An exposed β-strand poses a particular chemical problem: its backbone offers hydrogen bonds in a fixed geometry, and a partner must meet them while fitting the side chains on either side. Our target, a bacterial choloylglycine hydrolase/NAAA C-terminal domain-containing protein, presented such a strand, flanked by a helix, aromatic rings and acidic groups.

The target sequence was: MISSFYNVATVDGMNDNGLIANVLYLVEADYGDLATSKKAKISIGAWAQYVLDNFSTVDEAVSGLQKEPFVIVAPTLPNGAKASGHLALSDVTGDSSVFEYLKGKLIIHHGAQYRVMTNSPSYDEQLAIENYWKDVGGLKFLPGRARSADRFARISWNLNAAPKEKDSRLATATTFSLIRAISVPLGITDPERPNIASTVWRTVSDSKEKLYYFESSYNPAIFFDQFS

The starting design, a 77-residue minibinder, was: SDRDFVLHIAAGDASALLRRRGDDYTARLALRGRPAREFRFRLVSPRRFVFVSIDERGDPVLAIFDGDDVYEYVLRR

In silico complex, binder last:
């Protein structure tokens, strides 16, 4: 699973079974009407923590989350925006899933092919945009801007083109290279889009070795954690 | 619900990290313009839950639930 933080909101984590959870900002997210639900109310951080605390695999998590045991609440950030997001999971078997609440409904993509998640637009729309770039760009053209759909297309292509490394250190280095290729440098702004976010944090998770790597753009030294 | 994990939350200027290793927890709350706050503690009760979050004001929170009781620390702006 590849995760990159753009300075709105994110959650990243891994458990001792190698299940990886990421929540990234999605402005389209709509968790439904809170006023009529008697279910427990949880934050997007607690959404990811619930998964890491309770499940070993993506398949178990899909089965559990389909039952919608709680209602998700998006807190308001200091800048007035809702901290709304969508959830991606991956595990040691290579399975993956993406969970989005759109117009109050839970939409699940479950399967090994769903290896990339960024921000807007919705996941189905991003898959459609990716297919467009495969048809038009082939091996010659990829989108070059910092937009979420552009990053999705670039990382999807790079991930398919990257060497498959059996050595864990080389695989981690390749993954960081892929993430850095889609990162937005600190301080870059677009006058027409003054809210373009700089990449502040990067995480890389290795489900097989149960390793969690962390890098901040403010202190570019990689830290890691490993589970037994 | 006894798994070891690591979790990092970031939103705006705030972040929180929670790490569980067995009964041992470490947490780090950070907010731009304030010193980070770090916690190390052990919880052995099976009815306790620990999590980190960013609250509605954008401040990072460490919360411990023990049955019906809630104990929390907020790193305020």
């Amino acid at each position: 699973m590849i995760s990159s933080f753009y300075n709105v909101a994110t959650v990243d984590g891994m458990n001792d079974n190698g299940l990886i959870a990421n929540v990234l900002y999605l402005v389209e997210a709509d968790y439904g009407d809170l006023a009529t639900s008697k279910k427990a109310k949880i934050s997007i951080g607690a959404w990811a923590q619930y998964v890491l605390d309770n499940f070993s695999t993506v398949d178990e998590a899909v089965s559990g989350l389909q039952k919608e045991p709680f209602v998700i609440v998006a807190p308001t950030l200091p800048n007035g925006a809702k901290a709304s997001g969508h959830l991606a999971l991956s595990d040691v078997t290579g399975d993956s899933s993406v969970f989005e609440y759109l117009k109050g409904k839970l939409i699940i993509h479950h399967g090994a092919q769903y290896r990339v998640m960024t921000n807007s637009p919705s996941y189905d729309e991003q898959l459609a945009i990716e297919n467009y770039w495969k048809d038009v760009g082939g091996l010659k053209f990829l989108p070059g801007r910092a937009r979420s759909a552009d990053r999705f297309a670039r990382i999807s292509w790079n991930l398919n083109a990257a060497p498959k490394e059996k050595d864990s250190r080389l695989a981690t280095a390749t993954t960081f290279s892929l993430i850095r290729a889609i990162s937005v440098p600190l301080g870059i702004t677009d006058p027409e889009r003054p809210n373009i976010a700089s990449t502040v944090w990067r995480t890389v998770s290795d489900s097989k070795e149960k390793l969690y790597y962390f890098e901040s753009s403010y202190n570019p030294a990689i830290f890691f954690d490993q589970f037994s | 619900s006894d798994r070891d994990f690591v979790l990092h939350i970031a939103a705006g200027d705030a972040s929180a990290l929670l790490r569980r290793r067995g009964d041992d927890y470490t947490a780090r709350l950070a907010l731009r313009g304030r010193p980070a706050r770090e916690f190390r503690f052990r919880l052995v009760s099976p009815r306790r839950f620990v999590f980190v979050s960013i609250d509605e004001r954008g401040d990072p929170v460490l919360a411990i639930f023990d049955g019906d009781d809630v104990y929390e620390y907020v790193l305020r702006r």

All structures and binding effects here were computed, and experiments might tell a different story.

In the starting model, binder residues D4, V6, H8, A10 and G12 paired backbone to backbone with target D16, M14, D12, T10 and V8, respectively. Binder R19 and R21 formed salt bridges with target D225. Each round compared a variant with the parent sequence, meaning the best design up to that point. From here on, residues belong to the binder unless I assign them to the target.

## Round 1: H8F

H8, in the first strand, paired with the backbone of target D12 and rested against target W201 and F214. In the H8F variant, the binder's predicted hold on the target was about the same, so the parent sequence stayed. Phenylalanine kept the backbone bond and lay against target F5 and W201, apparently trading one ring contact for another of similar worth.

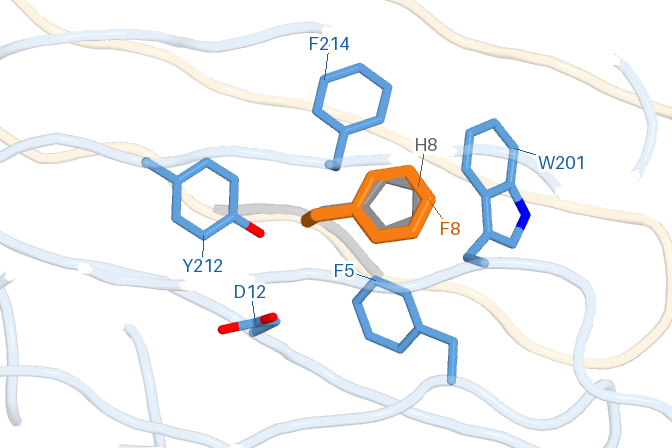
H8F is shown with the old side chain in gray, the new one in orange, and target residues including F5, D12, W201 and F214 in blue. Each close-up shows one of several predicted models, with close polar atoms joined by dashes; the text counts only contacts that most of the models share.

## Round 2: I9F

Next along the strand, I9 leaned on target V11. The modelled grip of the I9F variant neither tightened nor loosened, and it was set aside. The ring reached target I44 and G45 as well as V11, and L7 gained target A48. Touching more surface did not by itself improve the design.

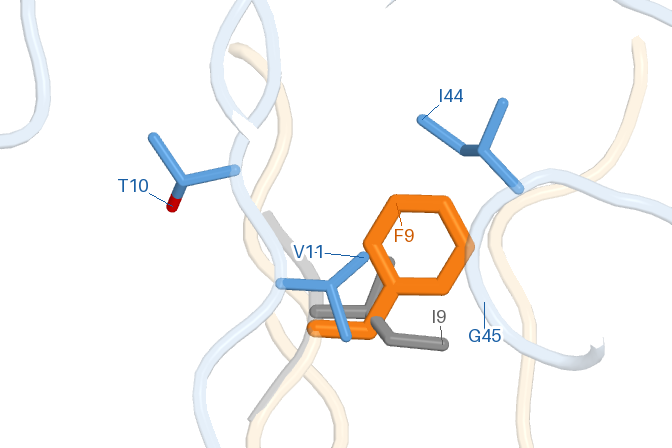
I9F is shown with target T10, V11, I44 and G45.

## Round 3: L7W/A10W

L7 sat against target V11, while A10 paired with target T10 and touched target W201. The computed call for L7W/A10W was that binding went down. The variant could not be placed reliably on the target and was dropped. Two bulky indoles may have crowded the paired strands, though I cannot separate their effects.

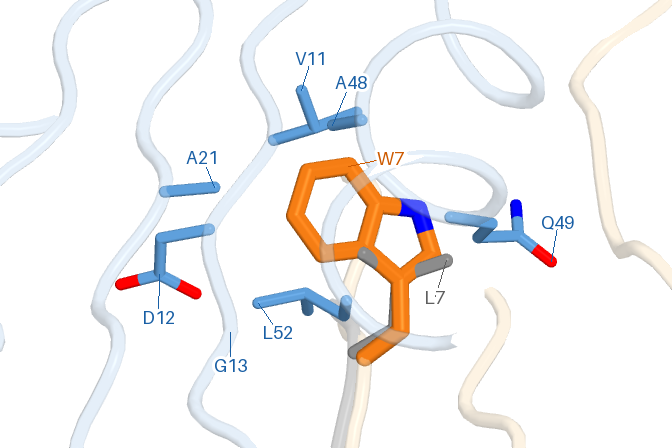
L7W is shown among target residues including V11, A48, Q49 and L52.

## Round 4: R3Y/F51Q

R3, in the opening loop, hydrogen-bonded to target N17 and S56 and lay along target D53, N54 and F55. F51, in the fifth strand, only grazed target Q49. With R3Y/F51Q built in, the target was predicted to find the binder a looser partner. No trustworthy arrangement emerged, and the parent sequence stood. Losing arginine's polar contacts is one plausible cause, but neither substitution was tested alone.

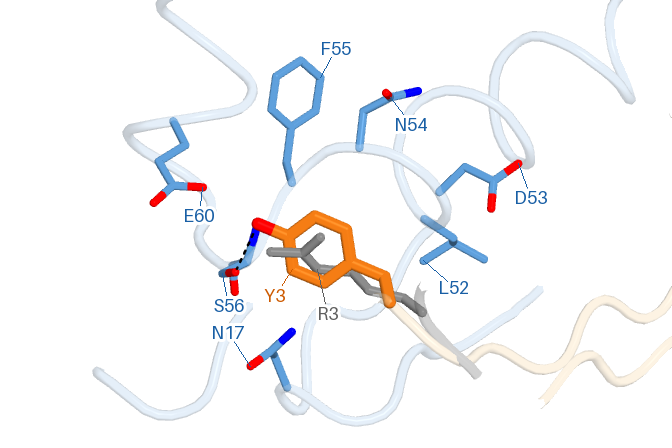
R3Y is shown near target N17, D53, N54, F55 and S56.

## Round 5: F5Y/F51L

The binder's F5, in the first strand, contacted target N15 and Q49, the glutamine that F51 also brushed. In the F5Y/F51L variant, the predicted hold was essentially unchanged, and the pair was not kept. Tyrosine added a hydrogen bond to target Q49 and contacts with target L52 and D53, while leucine met target A46. These additions do not explain the level result.

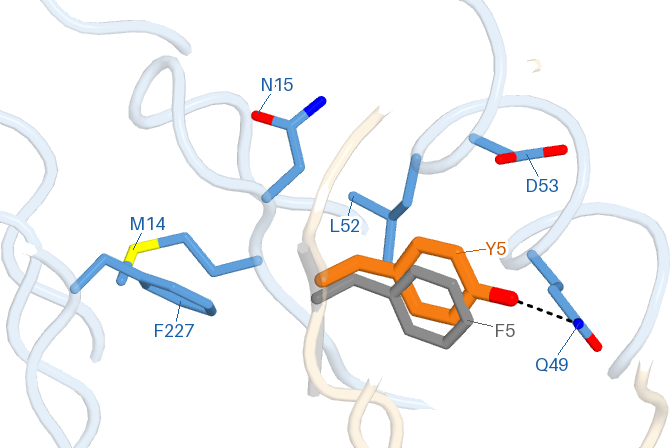
F5Y is shown with target N15, Q49, L52 and D53.

## Round 6: A10Y/R57S/G58S

A10 belonged to the paired strand, beside target W201, whereas R57 and G58, where a loop entered the sixth strand, skimmed target P78. The modelled grip of A10Y/R57S/G58S loosened greatly, and it was discarded with no dependable structure to inspect. On this evidence alone, the cause could have been tyrosine's bulk, the lost charge or the loss of glycine's backbone freedom.

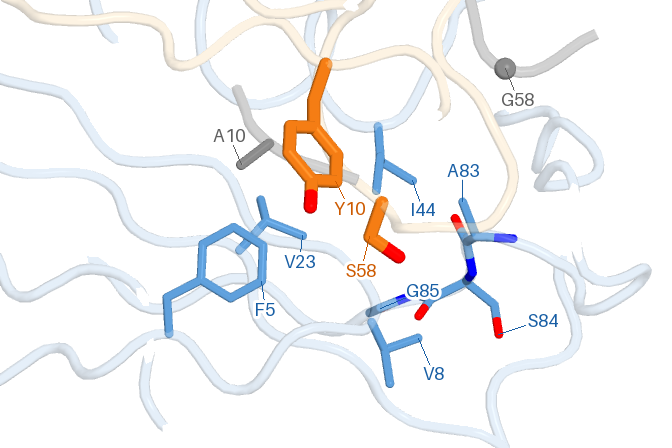
A10Y and G58S are overlaid on the parent's pose, with target residues including F5, V8, I44 and S84.

## Round 7: H8F/A10F

H8 and A10 both touched target W201 while pairing with the target strand. For H8F/A10F, predicted binding came out flat, leaving the parent sequence in place. Both phenylalanines preserved their backbone bonds and met target W201; F10 also reached target F5, and L7 gained target A48. There seemed to be room for rings here, but little reward.

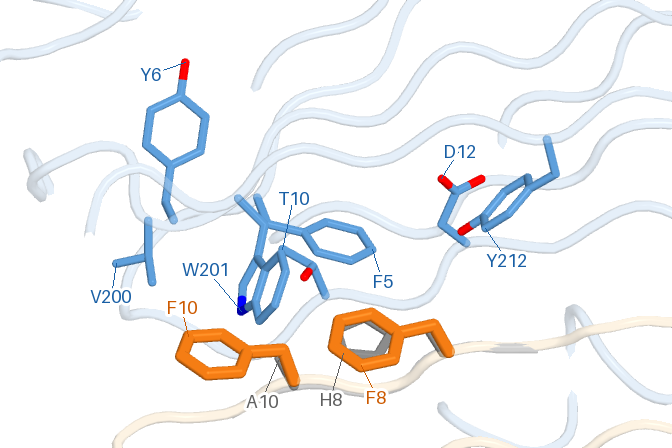
H8F and A10F are shown with target F5, T10, D12 and W201.

## Round 8: A10Y

Here A10, the neighbour of target T10 and W201, changed on its own. With A10Y, the target was expected to find the binder much the same partner, and the substitution was not adopted. Tyrosine kept the backbone bond and lay against both target residues, and L7 again reached target A48. The large loss in round 6 therefore probably involved R57S, G58S or their combination with the tyrosine.

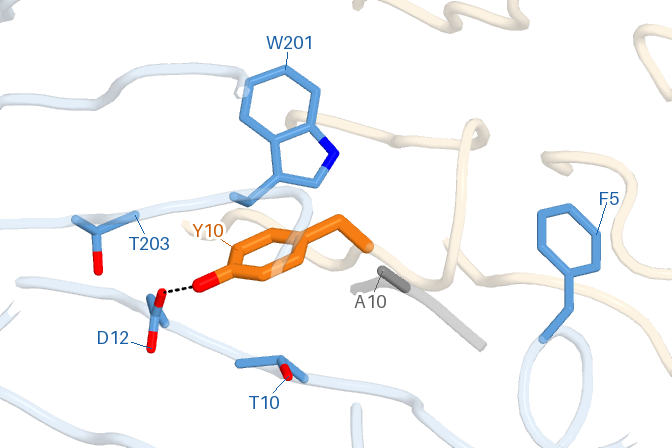
A10Y is shown with target F5, T10, D12, W201 and T203.

## Round 9: S1V/L7D

S1, at the chain's tip, made glancing contact with target D53 and N54, and L7 rested on target V11. In the S1V/L7D variant, the predicted hold was far weaker. It had no convincing bound structure and was dropped. Putting a carboxylate against a nonpolar valine would probably be costly, although S1V may have contributed.

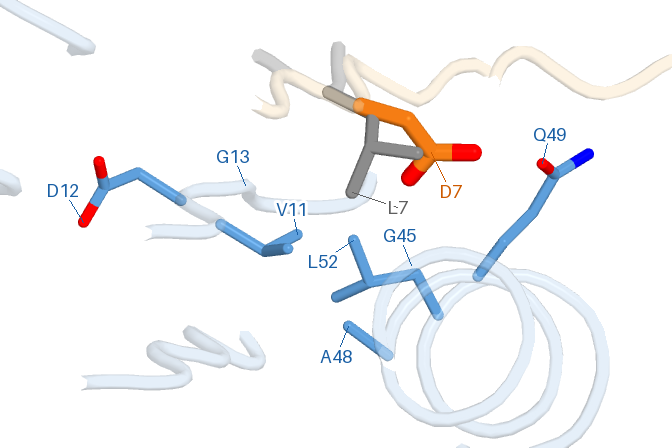
L7D is overlaid on the parent's pose, near target V11, A48, Q49 and L52.

## Round 10: R3I/G12L

These positions bracketed the first strand: R3 bonded to target N17 and S56, and G12 paired with target V8. The computed grip of R3I/G12L loosened sharply, leaving its placement uncertain and the parent sequence unchanged. Isoleucine cannot supply arginine's side-chain hydrogen bonds, and leucine might distort a glycine-containing loop. Either could have been responsible.

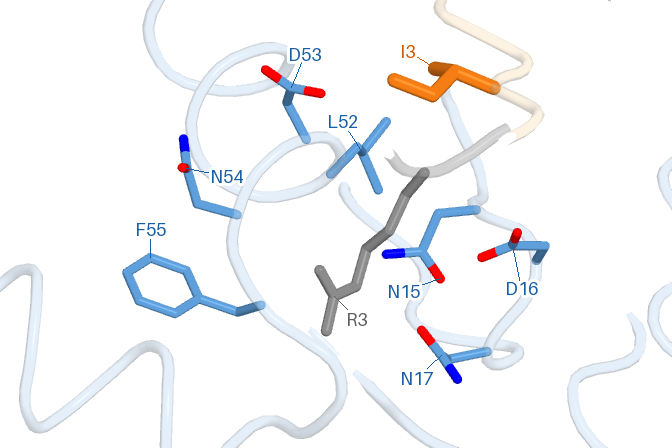
R3I is overlaid on the parent's pose, near target N17, D53, N54 and F55.

## Round 11: F51P

F51 carried a large ring yet scarcely reached target Q49. The call for F51P was that predicted binding went up, and this variant became the parent sequence. Proline made equally little contact, but S1 gained a backbone hydrogen bond with target D53, and F49 settled against target Q49. The benefit was probably indirect, perhaps through a change in how the neighbouring loop sat.

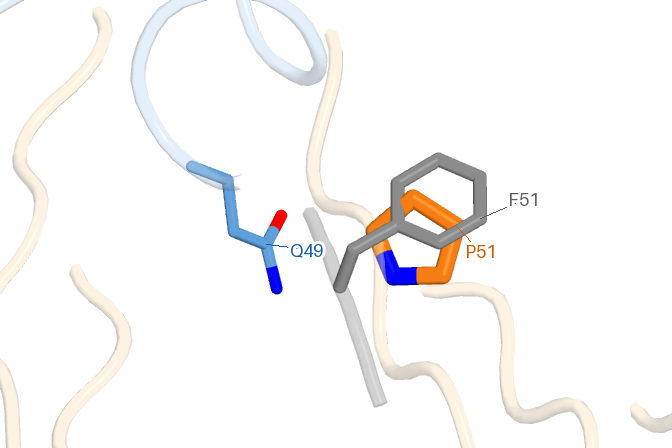
F51P is shown beside target Q49.

## Round 12: F5Y/R32E

In the new parent sequence, F5 contacted target N15, Q49 and L52, while the loop residue R32 just brushed target Y218. With F5Y/R32E, the target was predicted to find the binder a tighter partner, and both substitutions were carried forward. Tyrosine again hydrogen-bonded to target Q49 and reached target D53; E32 made no lasting target contact. A ring with a polar tip plausibly suited this partly polar helix. However, F5Y had brought no gain alongside F51L, so I cannot credit it alone.

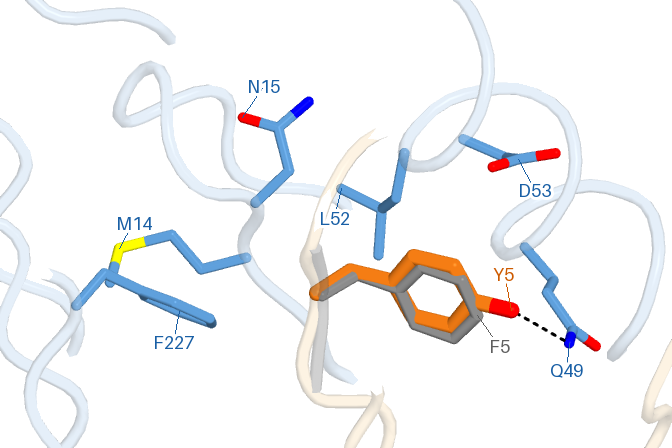
F5Y is shown among target M14, N15, Q49, L52 and D53.

## Round 13: H8S

H8 still paired with target D12 and lay against target W201 and F214. In the H8S variant, the modelled hold was about the same, and histidine stayed. Serine gave up the aromatic contacts but retained the backbone bond. Together with H8F, this suggested that the backbone mattered more here than the side chain.

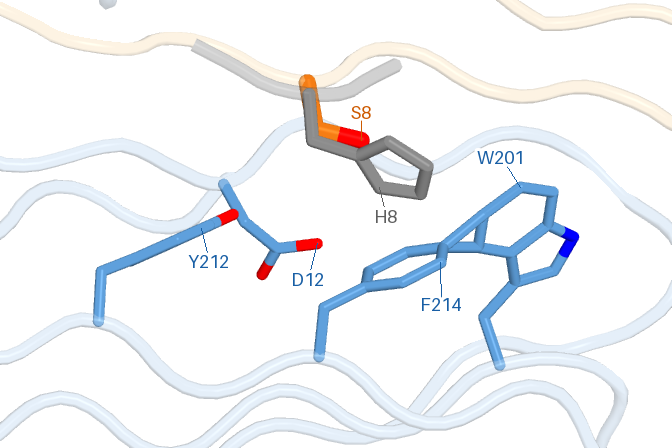
H8S is shown with target D12, W201, Y212 and F214.

## Round 14: L7Y/R21K/D55S

L7 now touched target V11 and Q49. R21, in the second strand, formed a salt bridge with target D225, bonded to the backbone of target Q226 and leaned on target F227. D55, in the fifth strand, grazed target Y6. The predicted grip of L7Y/R21K/D55S loosened, and the variant was rejected.

Tyrosine added contact with target A48 and a hydrogen bond to the backbone of target G45, and E56 reached target P75 and T76. Neither K21 nor S55 engaged the target consistently. Lysine kept the charge but lacked arginine's broad, flat hydrogen-bonding group, a plausible though unisolated reason for the loss.

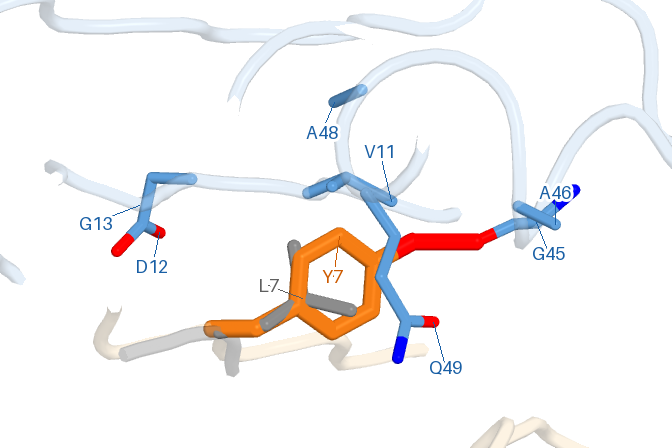
L7Y is shown with target V11, G45, A48 and Q49.

## Round 15: V50P/P51E/E56R

The loop residue V50 hydrogen-bonded through its backbone to target Q49, which P51 lightly touched; E56, in another loop, had no regular target partner. For V50P/P51E/E56R, the computed call was that binding went up, and it became the parent sequence.

P50 kept the backbone bond, and F49 gained target Y50. E51 only skimmed target S43, A46 and Q49, as R56 did target T76, L77 and P78. Proline may have steadied the loop against the helix, but the three substitutions share the credit.

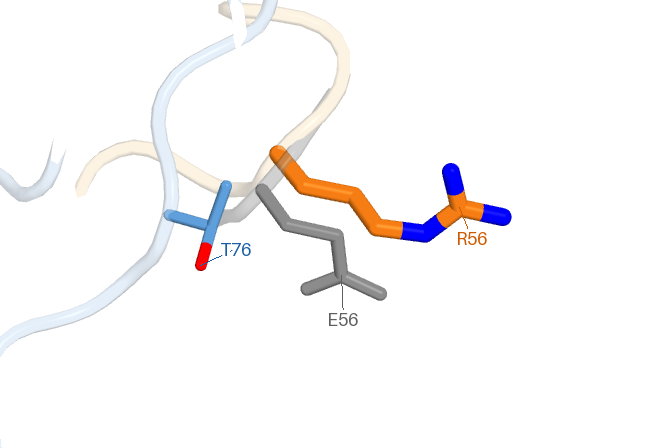
E56R is shown beside target T76.

## Round 16: D2Y/A10R

D2, in the opening loop, hardly touched target D53, while A10 remained with target T10 and W201. With D2Y/A10R, the target was expected to find the binder a looser partner, so the parent sequence stood. Both new residues kept the old contacts, and L7 gained target A48. However, R21 lost its bond to target Q226, and F49 lost target A46 and Q49. The pair may have shifted the binder at the expense of contacts elsewhere.

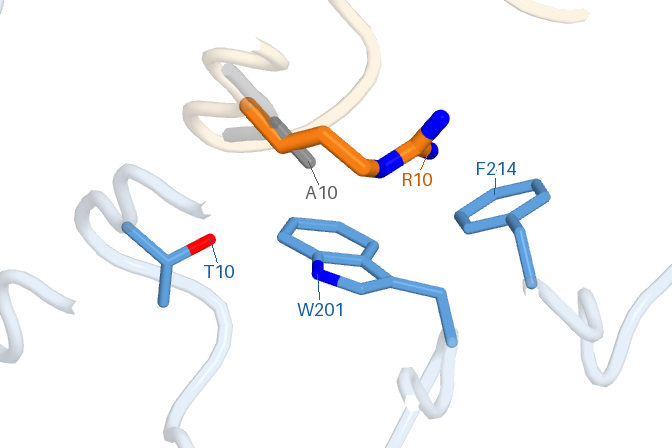
A10R is shown with target T10, W201 and F214.

## The best design and what the predictions favored

The best design came from round 15 and carried F5Y/R32E/V50P/P51E/E56R as its surviving substitutions, with position 51 having passed from phenylalanine through proline to glutamate. It ranked far above the start in predicted binding, with a confidently modelled interface.

Its sequence was: SDRDYVLHIAAGDASALLRRRGDDYTARLALEGRPAREFRFRLVSPRRFPEVSIDRRGDPVLAIFDGDDVYEYVLRR

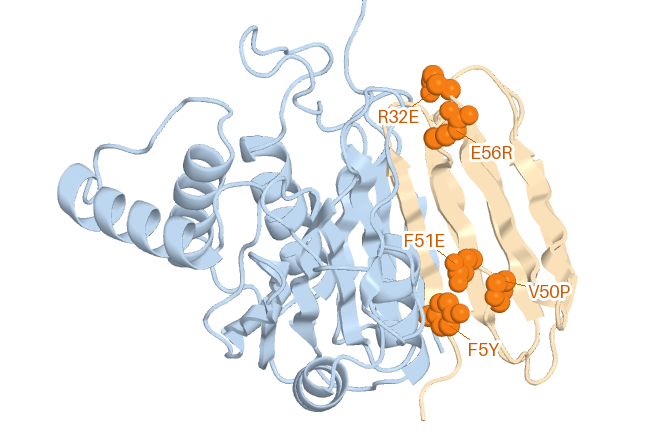
The whole final complex is shown with the target in pale blue, the binder in pale orange and side chains that differ from the start as orange spheres.

The predictions favored a binder that paired with the target strand through the backbone at positions 4, 6, 8 and 10. Modest nonpolar side chains accompanied that pairing, with V6 against target Y212 and F227, and L7 and I9 against target V11. Position 8 accepted histidine, phenylalanine or serine, and larger rings at 9 and 10 brought no gain.

Along the target helix, the favored design offered tyrosine at 5, an aromatic ring at 49 and proline at 50, all meeting target Q49. Arginines answered the acidic groups, with R19 and R21 at target D225 and R20 at target D53.

The predictions disfavored variants that put a charge or a large ring at 7, replaced R3, G12 or R21, put tryptophan or arginine at 10, or changed R57 and G58 to serine. Each of those warnings came from combined substitutions, so they mark places for caution. Overall, the predictions favored preserving the paired strand and its flanking arginines while refining the fit against the helix.